The target was a spore coat protein U domain-containing protein from Sphingomonadales.

Target sequence: MGQKSKGLSTGKADISGKVEVTYISFPFAPFVSVEYQVLGTPPGFELRNTINTSIGTAWIKGTNAIITSYDYNRAISPMVKDGHSLFAAYSMPVSKKVRLTLYGIKGLSAGSPDVEAGAMFSLTL

Starting minibinder sequence: GEIKINITFEVFPVPPFEPPPGKYSPYELQRLYVEWRLELLEEQPHESRAARVERMIGVVEDQYPKHHN

Modelled complex:
Amino acid sequence: MGQKSKGLSTGKADISGKVEVTYISFPFAPFVSVEYQVLGTPPGFELRNTINTSIGTAWIKGTNAIITSYDYNRAISPMVKDGHSLFAAYSMPVSKKVRLTLYGIKGLSAGSPDVEAGAMFSLTL
Amino acid sequence: GEIKINITFEVFPVPPFEPPPGKYSPYELQRLYVEWRLELLEEQPHESRAARVERMIGVVEDQYPKHHN
């Protein structure tokens, strides 16, 4: 009902803002982040705005690193459970100019994905 | 140590909701919508994690000269 007030939201977009703070204390770089999302919803549907948080660290050894975090996602509706997951990545150079990062995500609750894994390549000059 | 602060603002389009054909109670339709939105939002967290990884790679690369050669 309030969607007509000033035409700001059409229910066709999500908007998010995130702050991440990292403290670099070699060989560790702990971080914490908070993200707030305003979810666009069409008439007839209701969602909560979300809060997503992460706490974790990078552990630096030479040119390699392990990056880990715990992630919390507040449920977008009372109909579902909050999300809880773990993230881990390992990053290493594979040549003078190319870095490979392998990562995995394990969901800890019904409100989060079960398993995800992937790889990324980065060019370093 | 050094403190780094990163602030991100993002806007994501949301496609139209198209449930399978059928008759639904208001509760059933809301549940289908919530489940569909959860799937859309999971793509966003994956992209944010990639950005964090790239940022930490930057930290590794910045720290290496300070502690070697």

All structures and binding effects described here were predicted computationally, and none was measured.

The first change, E10D, was predicted to be neutral. In the binder's strand, Glu10 had hydrogen-bonded backbone to backbone with target Ser16 while lying near the like-charged target Glu35. The shorter Asp kept the bond and avoided that close approach, without evident benefit. The starting sequence remained the working design.

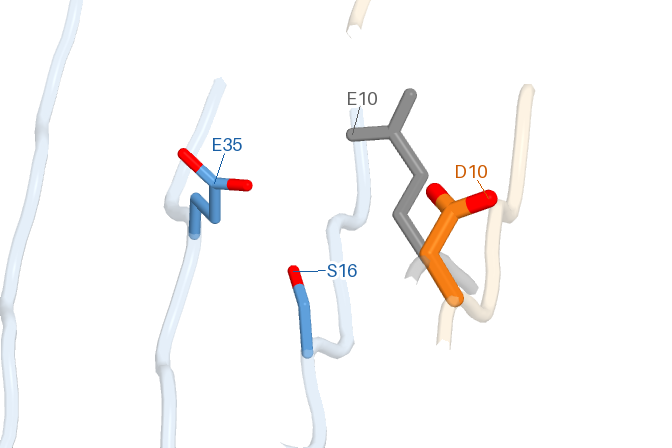
E10D beside target Ser16 and Glu35, with the old side chain gray, the new one orange and target residues blue. Only one of the repeated predictions is pictured each time, with dashes for its possible hydrogen bonds; some don't hold up in repeat predictions, and the text doesn't count them.

P13E with L41M left the modelled interaction about as strong, and neither was kept. Glu13 in the strand gained a hydrogen bond to target Ser9. In the helix, Met41 retained leucine's contact with target Ile76 but lost target Leu39, and salt bridges elsewhere rearranged. Gains and losses may have cancelled.

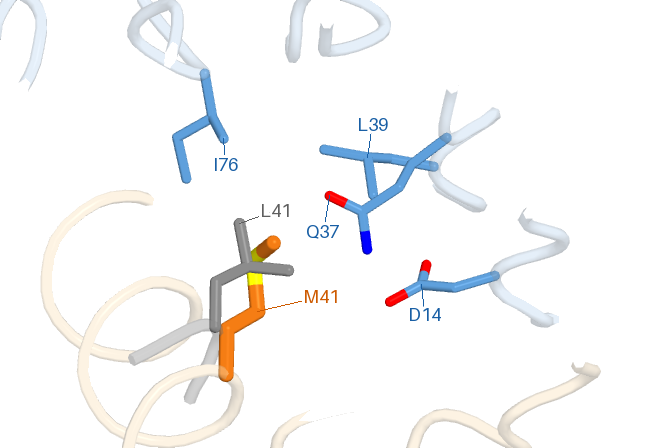
L41M with target Asp14, Gln37, Leu39 and Ile76.

F9L was predicted to be neutral and was set aside. Phe9 in the strand had only grazed target Ser16, and Leu similarly brushed target Ser16 and Gly17, so the ring seemed to contribute little.

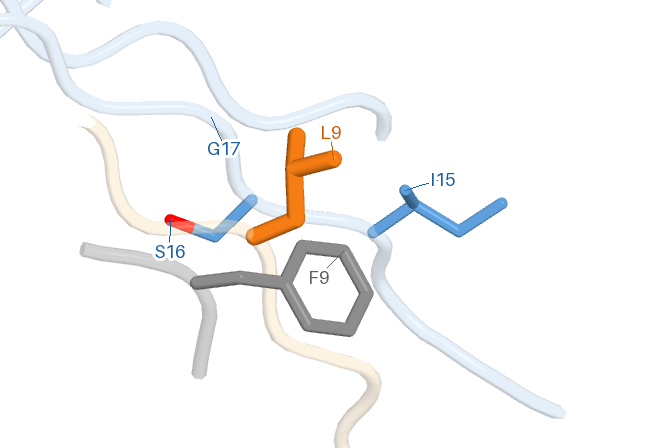
F9L with target Ile15, Ser16 and Gly17.

The variant pairing H46I and V60S in the helix was predicted to bind about as tightly as the working design and was not adopted. Neither residue at position 46 made lasting contact. Val60 had rested against target Ile60 and Thr63, which the smaller, polar Ser hardly reached. A new hydrogen bond from binder Ser48 to target Lys18 may have offset the lost packing.

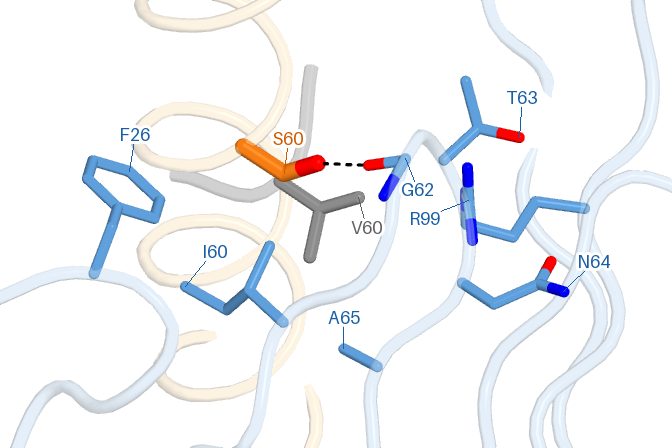
V60S amid target residues including Ile60, Gly62 and Thr63.

With I7D, the modelled interaction was essentially unchanged, and Ile7 stayed. Both side chains lay against target Val19, despite their very different polarity. Elsewhere, binder Glu47 gained a salt bridge to target Lys18, while binder Met56 lost target Thr22.

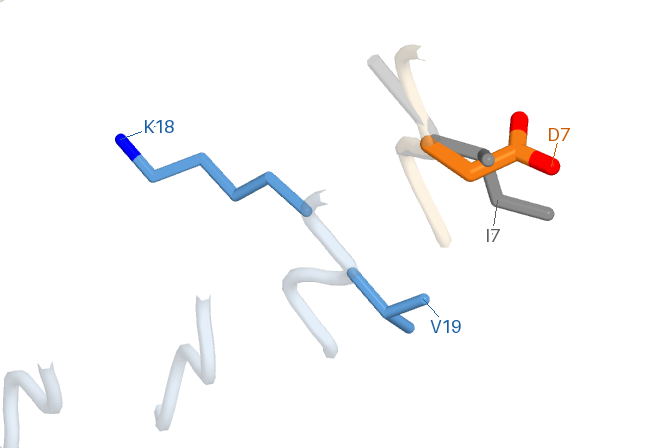
I7D with target Lys18 and Val19.

M56I was predicted to be neutral and was not retained. From the helix, Met56 had reached target Thr22, Phe31, Ala58 and Ile67. The shorter, branched Ile kept only Phe31 and Ile67. That hydrophobic contact may have sufficed, although other contacts shifted too.

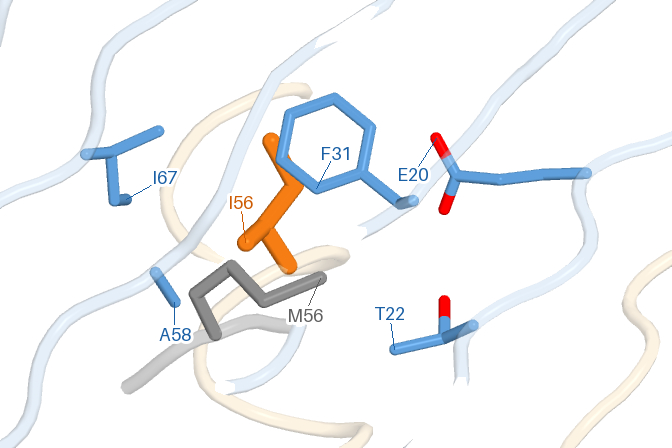
M56I with target Glu20, Thr22, Phe31, Ala58 and Ile67.

Y27W made no appreciable difference to the modelled interaction, so Tyr27 remained. Either aromatic ring at this helix position leaned on target Met79, and the larger one found no additional partner.

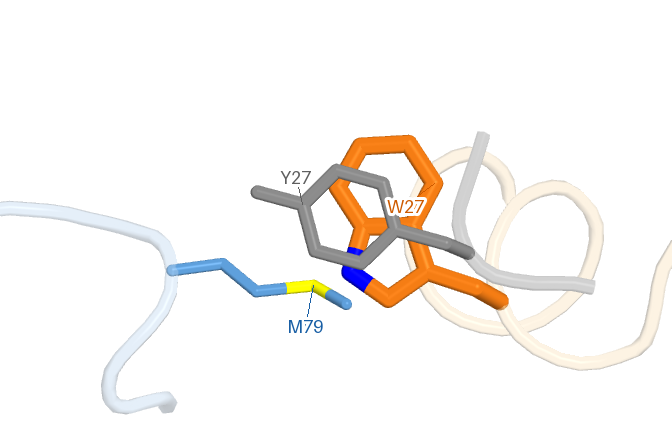
Y27W beside target Met79.

E61N was computed to be neutral and was left out. Glu61, late in the helix, had formed a salt bridge with target Arg99, whereas the uncharged Asn had no persistent partner. The bridge therefore appeared dispensable.

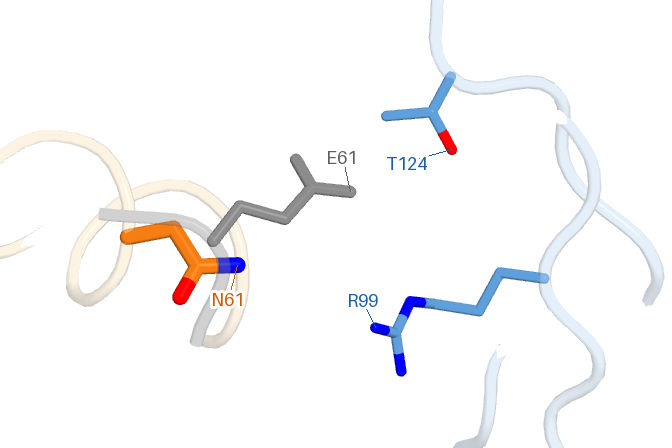
E61N with target Arg99 and Thr124.

The E10H variant was predicted to bind much like the working design, which stood. His relieved the like-charge approach to target Glu35 and preserved the backbone bond to target Ser16. Together with E10D, this suggested that the backbone mattered more here than the side chain.

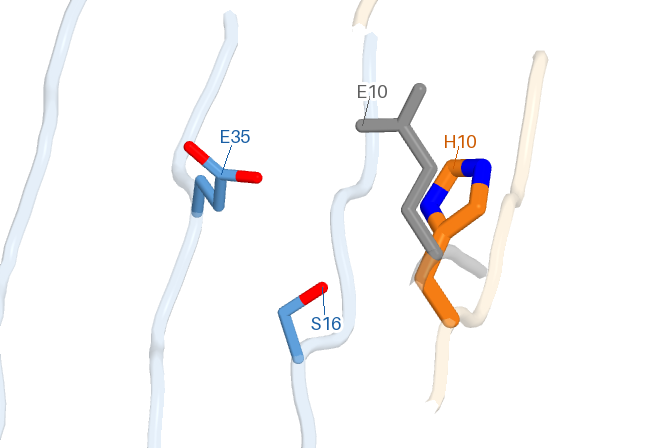
E10H with target Ser16 and Glu35.

R49Q was predicted to be neutral and was not carried forward. Arg49 in the helix had formed a salt bridge with target Asp71 and lain against target Phe87 and Ile105. Gln gave up the bridge and Ile105, kept Phe87 and reached target Tyr103. New contacts from binder Pro16 and Tyr64 may have compensated.

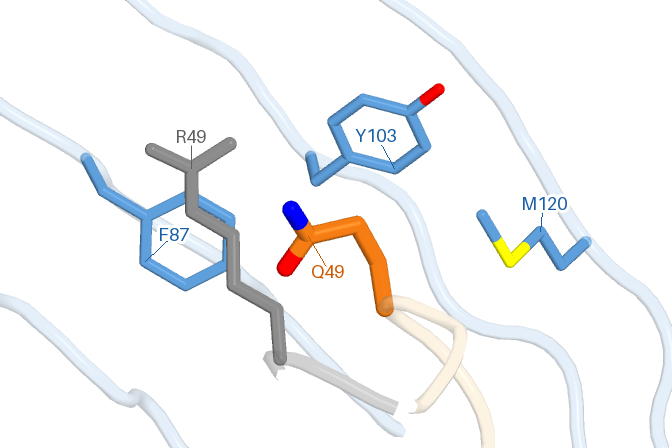
R49Q with target Phe87, Tyr103 and Met120, the old binder superimposed on the new pose.

The charge reversal E61K left the modelled interaction about the same, and Glu61 stayed. The salt bridge to target Arg99 gave way to neighboring positive charges, and binder Ile57 lost its contact with that arginine. The contacts did not explain why this was tolerated.

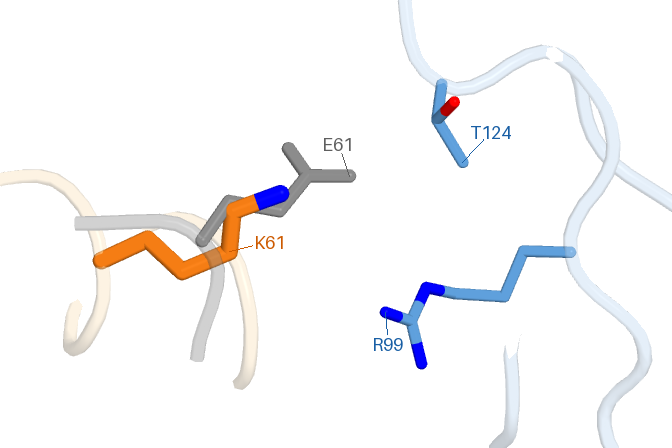
E61K with target Arg99 and Thr124.

E54G was computed to be favorable and entered the working design. Glu54 in the helix had touched target Met120 and hydrogen-bonded to target Ser122. Gly did neither, but hydrogen bonds appeared from binder His46 to target Glu116 and from binder Ser48 to target Lys18. Removing the side chain may have let the helix settle differently, or spared the cost of partly burying a charge.

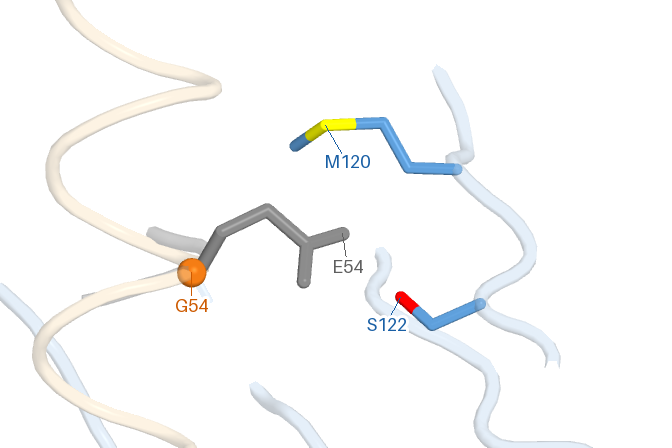
E54G with target Met120 and Ser122.

On this new background, L41I with E42Y was predicted to be deleterious, and both were dropped. Ile41 kept leucine's contacts with target Leu39 and Ile76. Next to it in the helix, Tyr42 replaced a like-charge approach to target Glu116 with packing against target Pro113. These contacts offered no clear reason for the decline, and neither change could be singled out.

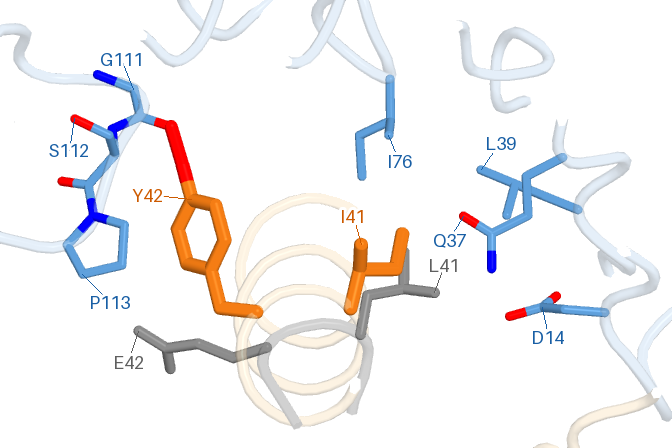
L41I and E42Y amid target residues including Leu39, Ile76 and Pro113.

When K4P and Q44F were combined, the modelled interaction got weaker, and the pair was discarded. Pro4 retained lysine's contact with target Ile24 and a backbone bond to target Thr22, although binder Ile7 lost target Val19. In the helix, Phe44 forfeited glutamine's hydrogen bond to target Gln37 and found no steady replacement. That loss, proline's generally poor fit in strands, or both could have been responsible.

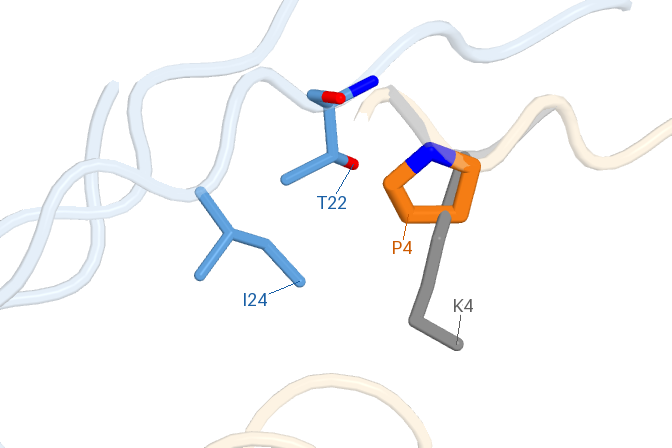
K4P with target Thr22 and Ile24.

The V53F variant was predicted to bind more weakly, so Val53 stayed. This helix residue had nestled among target Ile67, Phe87, Thr101 and Met120. Phe lost Ile67 and added target Ala89 and Tyr103, while binder Gln44 and Ser48 lost their hydrogen bonds to the target. The bulky ring may have nudged the helix out of position despite touching more of the surface.

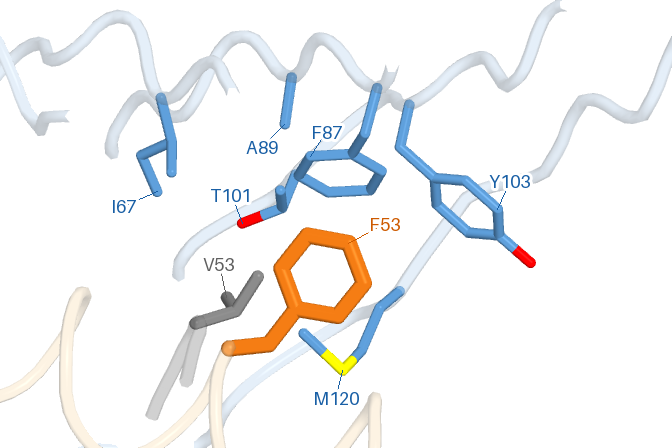
V53F with target Ile67, Phe87, Ala89, Thr101, Tyr103 and Met120.

E42D was predicted to be neutral and was not kept. Shortening the side chain withdrew its negative charge from target Glu116 and left it without a regular contact, suggesting that any repulsion had been minor.

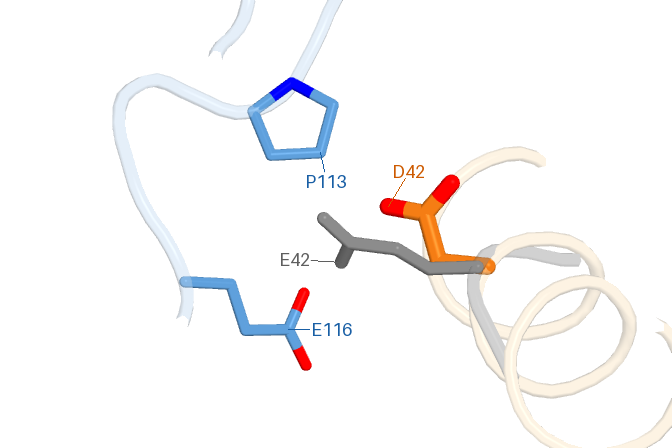
E42D with target Pro113 and Glu116.

With Q44R and P45R together, the modelled interaction got stronger, and both joined the working design. Arg44 traded the hydrogen bond to target Gln37 for a salt bridge with target Asp14. Arg45 lay against target Asn73, whereas Pro had lacked a stable partner. Farther along, binder Val59 gained target Phe26 as binder Gln63 and His67 lost contacts. Charge pairing, added packing or removal of a helix proline could each have helped, but neither change was tested alone.

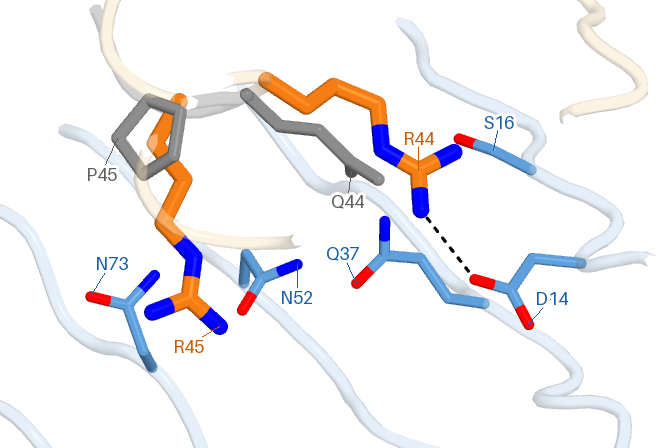
Q44R and P45R with target Asp14, Ser16, Gln37, Asn52 and Asn73.

N6S with E61D was computed to be neutral, leaving the working design as it was. Ser6 preserved the strand's backbone bond to target Glu20. The shorter Asp61 lost glutamate's salt bridge to target Arg99 and its hydrogen bond and packing with target Thr124, again suggesting that little depended on this position.

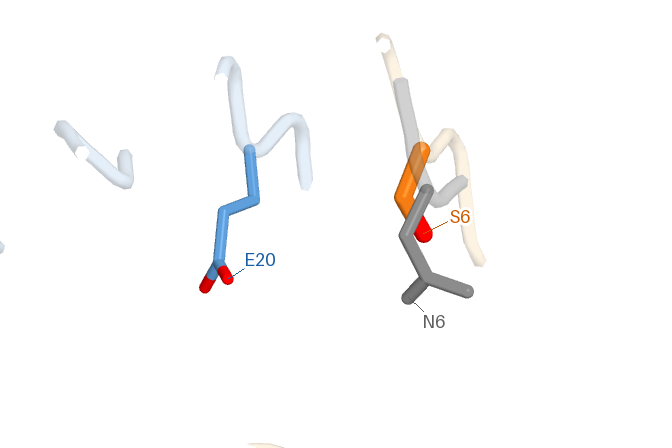
N6S beside target Glu20.

The best design overall carried Q44R, P45R and E54G. It was predicted to bind far more tightly than the starting design, and its interface was modelled with confidence.

Final sequence: GEIKINITFEVFPVPPFEPPPGKYSPYELQRLYVEWRLELLEERRHESRAARVGRMIGVVEDQYPKHHN

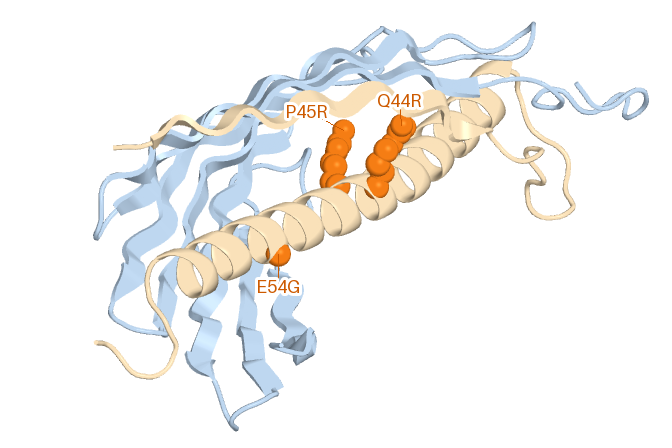
The final complex, with the target pale blue, the binder pale orange and side chains that differ from the start as orange spheres.

The predictions favored a binder that paired a strand with the target's backbone from Lys12 to Ile24 and laid a helix across the adjoining surface. The pairing ran through the binder's even-numbered positions from 2 to 14, and side chains at positions 6, 7, 9 and 10 tolerated the replacements tried.

Along the helix, the models placed aromatic or aliphatic side chains at binder positions 27, 29, 33, 34, 38 and 41, against a patch including target Phe45, Leu47, Ile76 and Met79. Binder Arg37 paired with target Asp14, and binder Arg52 and Arg55 with target Glu20, though these arginines were never varied. A compact hydrophobic residue suited binder position 53, and either Met or Ile served at 56. The predicted gains came from Gly at 54 and from arginines introduced together at 44 and 45, near target Asp14 and Asn73. The salt bridges from binder positions 49 and 61 appeared optional.

The predictions argued against a bulky ring at binder position 53, against Ile41 combined with Tyr42, and against a strand proline at 4 combined with Phe44.